# Fitting a helix against a thioredoxin domain

A surface made largely of strands and loops poses a mixed chemical problem. A binder must cover its nonpolar side chains while finding partners for any charges and backbone groups that lose contact with water. The target here, a thioredoxin domain-containing protein from Sphingomonas, presented such a surface to a helical minibinder of 73 residues.

Target sequence: MPGGHDHGAVAPGIAQLGGAFAFSDTVGRTIAQADFRGRWTLLFFGYSRCRASCPIAIPKMVRTADLLRQSGVAARAMFVDIDVPPLGVMRFRRPGAAAAMAGHSGHAHGHGELDRVAAMRALAKAYDGKLIVATGTRAQLSAATRAFAVAREHIPPRPGELGHSINHSSLIYFLAPDTRVAGYAMHDQSVADIERTLRQLARMT

Starting binder: SLKQEVDEMEQKIKSHLKKTGNLAFAVLLANIQYFKKRFNRLEDKGDLTEELKKEFKKVLEFFEKAIKKILAQ

This is the structural model for those sequences.
């Protein structure tokens, strides 16, 4: 398929579900695949400014993880922000360089990385430590979206909109204590259904 | 119509998921729903060119091949 045209990760990526992955937390520390061992993780890919599916999925994941823990199943909720800036622009901006960059960068340069980190931190604060909020380098997110077969699309802002959005596939993954994807939920399922499904998977392992 | 073809593909995948419970079909469903949102956005804006319609037909062909691969496993 070397036609020079990327049809997205849907068809080719589905055959390769699984594989190595890692993420980065909001201070740049690596969250390695081995760090998922020993507990269930409800994992959702989205972006921190999302006003559609993310506000639906995230509260359900947090509540489900709480209920599972109350019943003796080690579980946690994790959100991964896949809002990666366009290649070559935002990778040169470090959070610590923002003050120095303010005097040199044009207005178009300064929004992506700093605004994203702020939105991620606000999301984490809103859930009071019950939600792990992560992202990744461009390479980490490329590997992870391949491993989980997550499609994504950067949508430029319309006139009157304050920023871009991300269209992405919306599936809650159940990561087992051995770090494999063992199951799933749709973001529109009830908390009770999600809990029941994951509890059944936990009994079988 | 192309809209009908997209809707029919989504329903086909939903049916396979309901019947099998297979994670591969759940991932495929999430991804056709992603493309359906993209299609509807372009259609609503009047931006669905003939070139883009051809691209969506190719995407539907990839979904059909993916279904066959999953069923053959």
């Amino acid at each position: 398929m070397p036609g020079g045209h990327d049809h997205g990760a849907v068809a080719p990526g589905i055959a390769q579900l699984g594989g190595a992955f890692a993420f980065s937390d909001t201070v740049g520390r690596t969250i390695a695949q081995a760090d998922f061992r020993g507990r269930w993780t409800l994992l959702f890919f989205g972006y921190s400014r999302c006003r559609a599916s993310c506000p639906i999925a995230i509260p359900k994941m947090v509540r489900t993880a709480d209920l599972l823990r109350q019943s003796g199943v080690a579980a946690r909720a994790m959100f991964v922000d896949i809002d990666v800036p366009p290649l070559g622009v935002m990778r040169f901006r470090r959070p610590g360089a923002a003050a120095a960059m303010a005097g040199h960068s044009g207005h178009a340069h300064g929004h992506g990385e700093l605004d994203r980190v702020a939105a991620m931190r606000a999301l984490a604060k809103a859930y009071d430590g019950k939600l792990i909020v992560a992202t990744g380098t461009r390479a980490q997110l490329s590997a992870a979206t391949r491993a989980f077969a997550v499609a994504r699309e950067h949508i430029p802002p319309r006139p009157g909109e304050l920023g871009h959005s991300i269209n992405h596939s919306s599936l809650i993954y159940f990561l087992a204590p051995d770090t494999r994807v063992a199951g799933y939920a749709m973001h529109d399922q009830s908390v009770a259904d999600i809990e029941r499904t994951l509890r059944q998977l936990a009994r079988m392992t | 119509s192309l809209k009908q073809e997209v809707d029919e593909m989504e329903q086909k995948i939903k049916s396979h998921l309901k019947k099998t419970g297979n994670l591969a079909f759940a991932v495929l469903l999430a991804n056709i729903q992603y493309f359906k949102k993209r299609f509807n956005r372009l259609e609503d804006k009047g931006d669905l060119t003939e070139e883009l319609k051809k691209e969506f037909k190719k995407v539907l062909e990839f979904f059909e091949k993916a279904i066959k691969k999953i069923l053959a496993q």

All structures and binding effects below came from computation rather than experiment. Each mutant was made from, and ranked against, the best design so far, called the reference. Mutations always refer to the binder, and target residues are identified as such.

## The middle of helix 2

The starting binder had no reliably modelled position on the target, so its contacts were unknown. L28M/A30N gave helix 2 a more flexible nonpolar side chain and a new amide. It yielded a binder predicted to grip the target less firmly than the reference. The mutant could not be placed reliably either, leaving the loss unexplained.

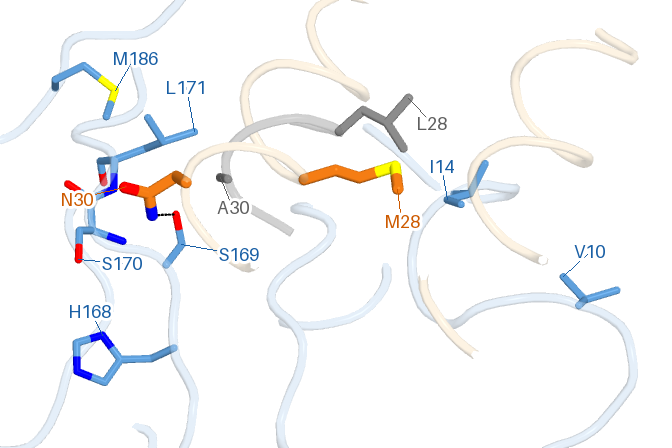
L28M/A30N with target I14, S170 and L171, showing old side chains in gray, new ones in orange and target residues in blue. Dashes in these pictures mark polar contacts in a single prediction; only those that persist from model to model count as bonds in the text.

L28V alone exchanged the same leucine for a shorter, β-branched residue. This variant's predicted grip was looser than before. Its contacts remained uncertain, although valine's lower preference for helices may have contributed.

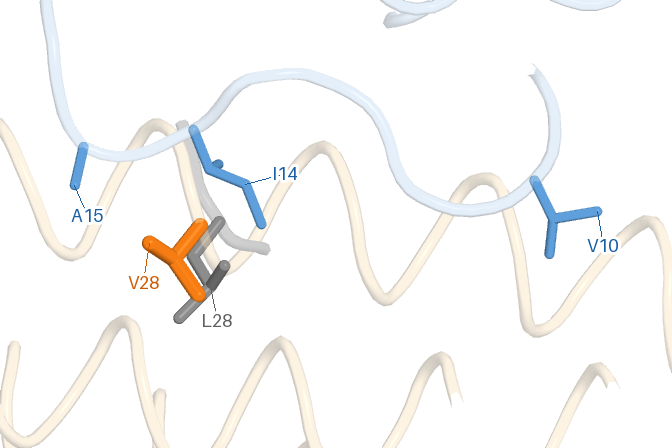
L28V with target V10, I14 and A15.

Y34T replaced an aromatic ring, whose partners were likewise unknown, with a small polar side chain. The binder bearing it was predicted to engage the target less tightly. No dependable arrangement emerged, so lost aromatic surface was only a possible reason.

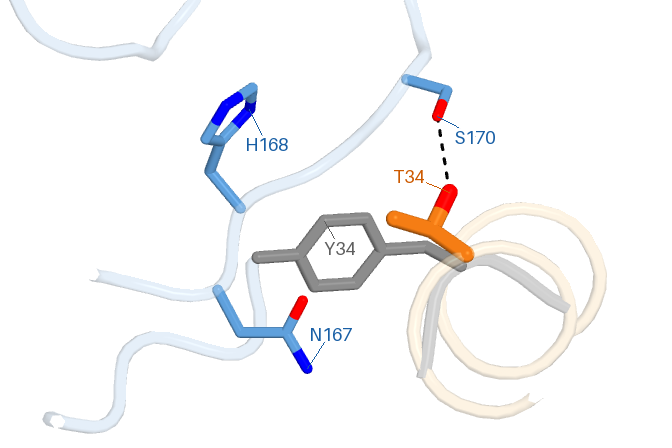
Y34T with target N167, H168 and S170, the old binder superimposed on the new pose.

Q33W put a bulky indole in place of the neighboring glutamine. Against the target, it performed worse than the reference in the calculations. There were no trustworthy contacts to explain why, and the starting design remained the reference.

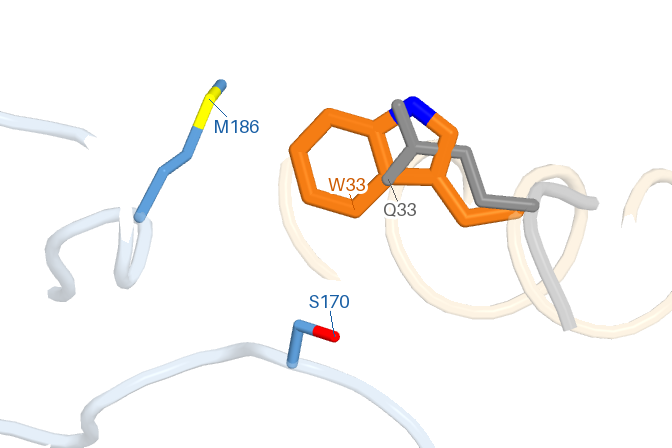
Q33W with target S170 and M186.

## The loop before helix 2

N22S shortened a polar loop residue that had no established contacts. It was predicted to render the binder more potent at binding the target, and the mutant became the reference. The complex could now be modelled with confidence, with S22 just grazing target Y184. So slight a contact hardly explained the gain; serine may instead have suited the loop's shape.

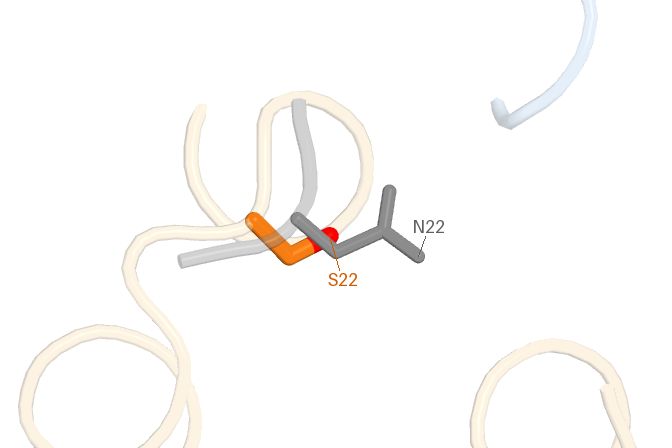
N22S, with no target residue near enough to be drawn.

## The faces of helices 2 and 3

V27I/Y34H altered two different patches. Binder V27 had rested against target I14 and L17. Binder Y34 had lain along target A151, R152, E153, N167, H168 and S169, hydrogen bonding to the backbone of target R152 and, through its own backbone, to target N167. The computed outcome was strongly negative for binding, and the complex lost its defined arrangement. Histidine probably could not match tyrosine's reach, but crowding by isoleucine could also have mattered.

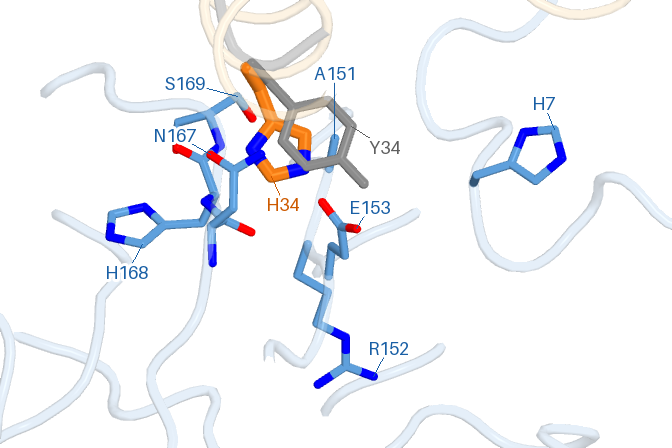
Y34H with target R152, E153, N167 and H168, the mutant superimposed on the reference pose.

K45Q/F62D changed a helix 2 lysine that had leaned on target R158 and a helix 3 phenylalanine that had covered target V10 and P12. The pair yielded a binder predicted to grip far more firmly, and both mutations were carried forward. Q45 only brushed target R158, while D62 had no consistent partner. Removing a positive charge beside arginine may have relieved repulsion, though neither mutation was tested alone.

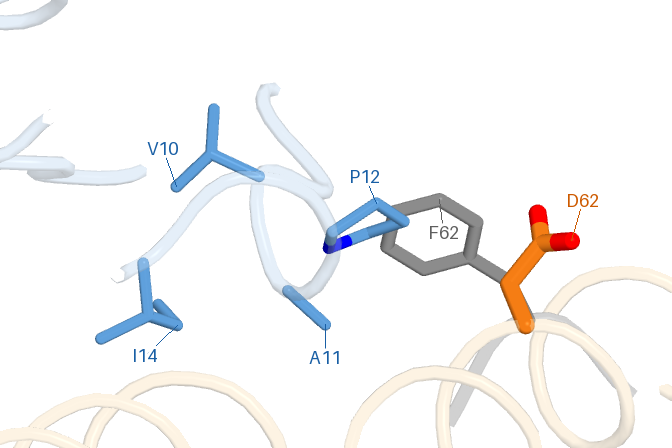
F62D with target V10, A11, P12 and I14.

In A30T/R41V, the original alanine had lightly touched target S169, S170 and L171, while the arginine had formed a salt bridge with target E153 and rested on target I155. The variant's predicted grip was much looser than before, and its position became uncertain. Valine could not retain the salt bridge, and threonine may have fitted poorly against the target loop.

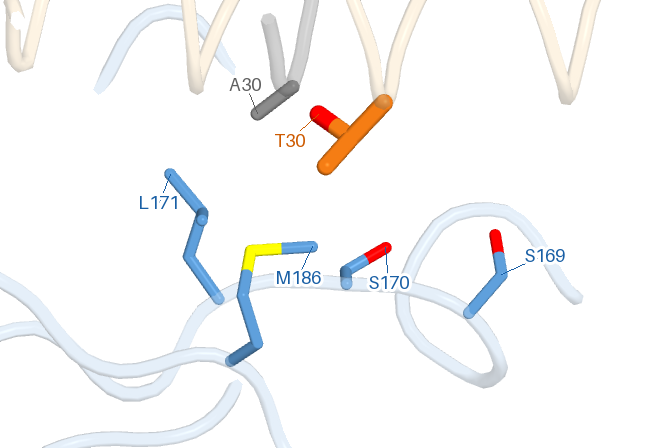
A30T with target S169, S170, L171 and M186.

L17V/K37E shortened a helix 1 leucine that had contacted target Y184 and reversed the charge of a lysine at the edge of target N167 and H168. This binder was predicted to engage the target far less tightly, with no reliable placement. Lost nonpolar contact or repulsion from target E153 could have been responsible.

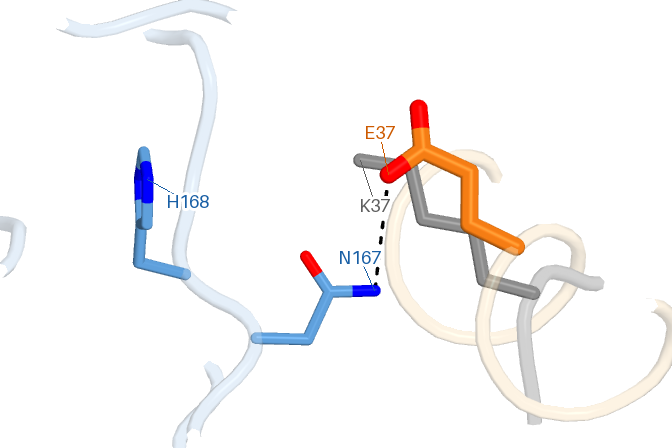
K37E with target N167 and H168.

R41K/D62E preserved both charges. R41 had met target E153 and I155, whereas D62 had lacked a lasting contact. The variant performed far worse than the reference in the calculations, and its contacts could not be assigned. Charge alone was apparently insufficient: lysine may have missed arginine's hydrogen-bond geometry, although the longer acid could also have interfered.

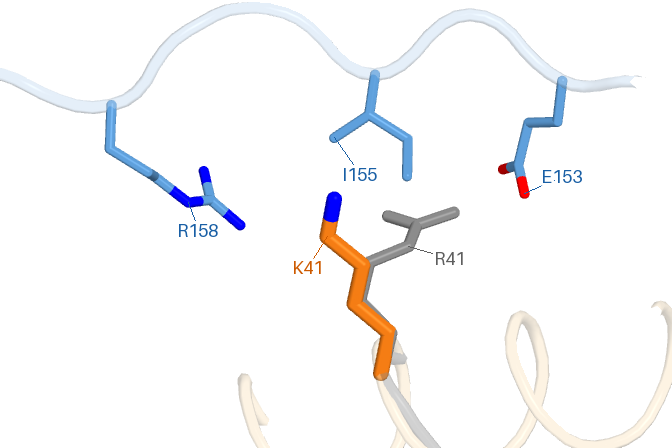
R41K with target E153, I155 and R158, the mutant superimposed on the reference pose.

## Beside the target's N-terminal loop

F35L/V59A reduced two nonpolar side chains, in helices 2 and 3, neither of which had consistently touched the target. The pair was predicted to make the binder more potent, and this mutant became the reference. L35 still had no regular target partner, and A59 only skimmed target V10. These contacts explained little, but the binder's helices may have settled together differently.

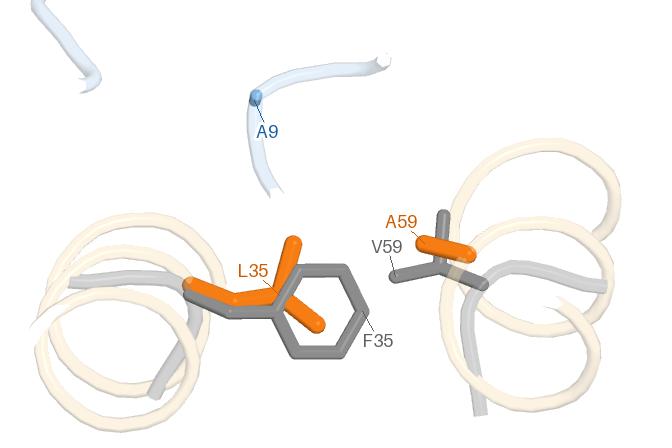
F35L/V59A with target A9.

A30V/L35F enlarged the alanine beside target S169, S170 and L171 and restored phenylalanine where leucine had made no steady contact. The computed outcome was negative for binding. Yet V30 pressed against those same loop residues and target M186, and F35 reached target A9 and V10. The added contact may have come at the cost of the fit elsewhere.

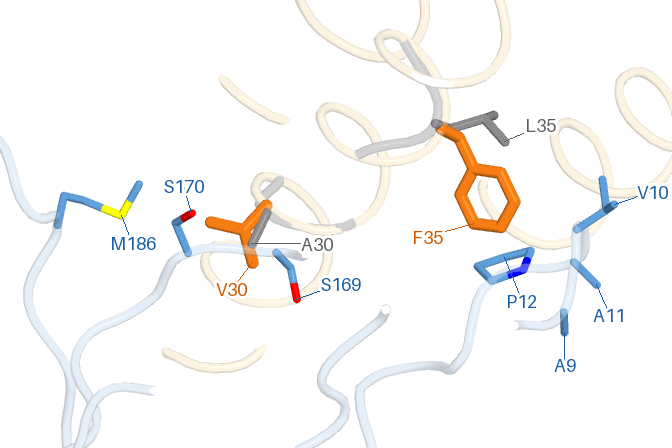
A30V/L35F with target A9, V10, S169, S170 and M186.

## Helix 2 against the target's loops and strands

A30P changed only the alanine that had grazed target S169, S170 and L171. It yielded a binder expected to grip far less firmly, with no well-defined complex. Proline lacks the backbone NH needed for helical hydrogen bonding and probably distorted helix 2.

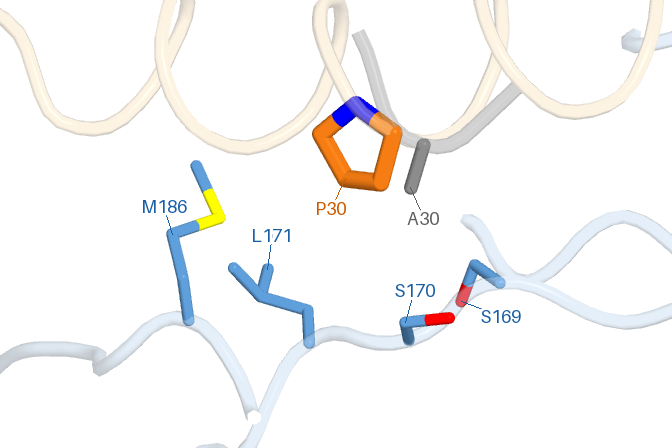
A30P with target S169, S170, L171 and M186.

V27M/A30L enlarged both that alanine and the valine that had sat against target I14 and L17. The variant's predicted grip was far looser than the reference's. It could not be positioned confidently, perhaps because one or both larger side chains held the helix away from the target.

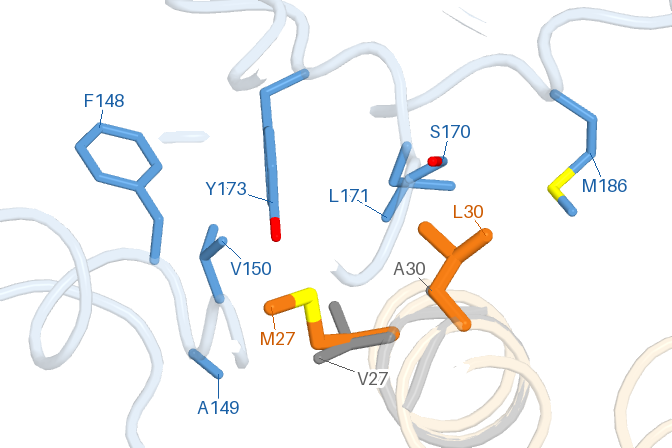
V27M/A30L with target F148, L171, Y173 and M186, the mutant superimposed on the reference pose.

K37A/R38P removed a lysine that had rested on target N167 and an arginine that had formed a salt bridge with target E153. The binder bearing it was predicted to engage the target much less tightly. Its contacts were unresolved, but lost packing, a missing salt bridge and a proline within the helix were all plausible causes.

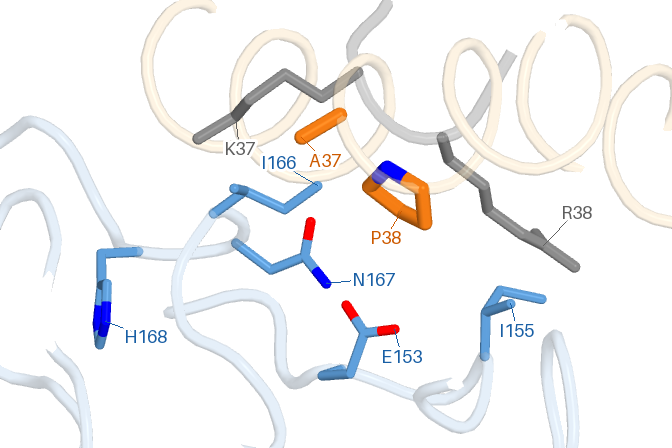
K37A/R38P with target E153, I155, N167 and H168.

A30S added only a hydroxyl to the alanine bordering target S169, S170 and L171. In the calculations, it performed far worse than the reference, even though S30 formed a hydrogen bond to the backbone of target S170. That bond may not have repaid the cost of removing water from the hydroxyl and giving up alanine's strong helical preference.

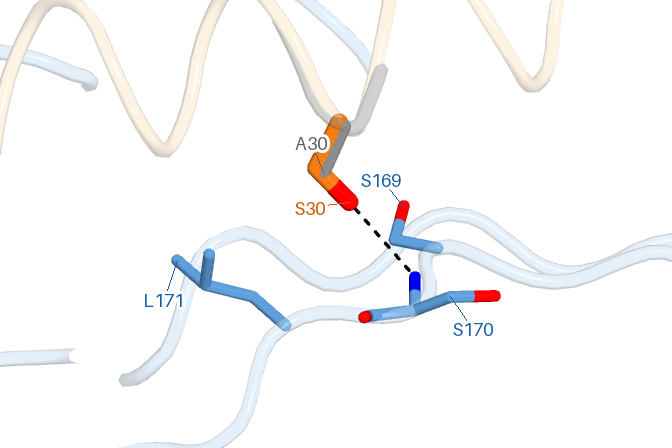
A30S with target S169, S170 and L171.

## The interface as a whole

The best design in the series carried N22S/F35L/K45Q/V59A/F62D. It had a confidently modelled interface and was predicted to bind far better than the start.

Final binder: SLKQEVDEMEQKIKSHLKKTGSLAFAVLLANIQYLKKRFNRLEDQGDLTEELKKEFKKALEDFEKAIKKILAQ

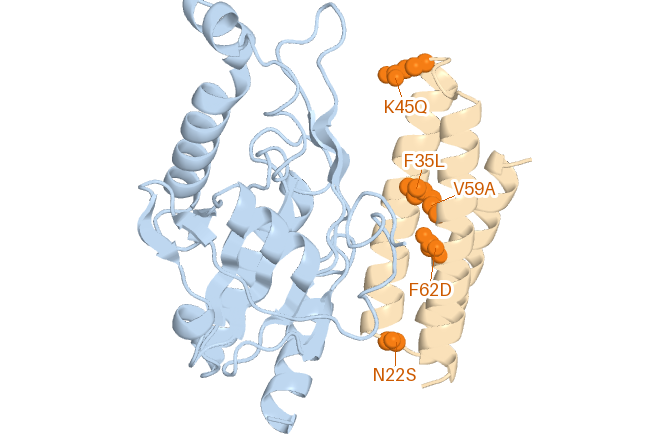
The final complex, with the target in pale blue, the binder in pale orange and side chains that differ from the start as orange spheres.

The predictions favored an intact helix 2 whose chemistry changed along its length. At its nonpolar end, binder L23, A26, V27 and L28 together covered target I14, L17, L171, V181 and Y184, and the backbone of nearby binder G21 hydrogen bonded to target Y184. In the middle, binder N31 hydrogen bonded to target S169 and the backbone of target A149, while binder Y34 supplied a broad aromatic surface and further hydrogen bonds. Farther along, binder K37 rested on target N167, and binder R38 and R41 both paired with target E153.

At binder position 30, the predictions favored alanine. Serine and proline each lost heavily alone, and every double mutant that replaced it also ranked lower. Around the edges, they favored binder S22, Q45 together with D62 (which contacted target A11 in the final model), and L35 together with A59. They argued against proline in helix 2 and against replacing Y34 or shortening L28. On the evidence of paired mutations only, they also discouraged enlarging V27 or exchanging either arginine. An extra contact or hydrogen bond was not enough by itself to improve predicted binding.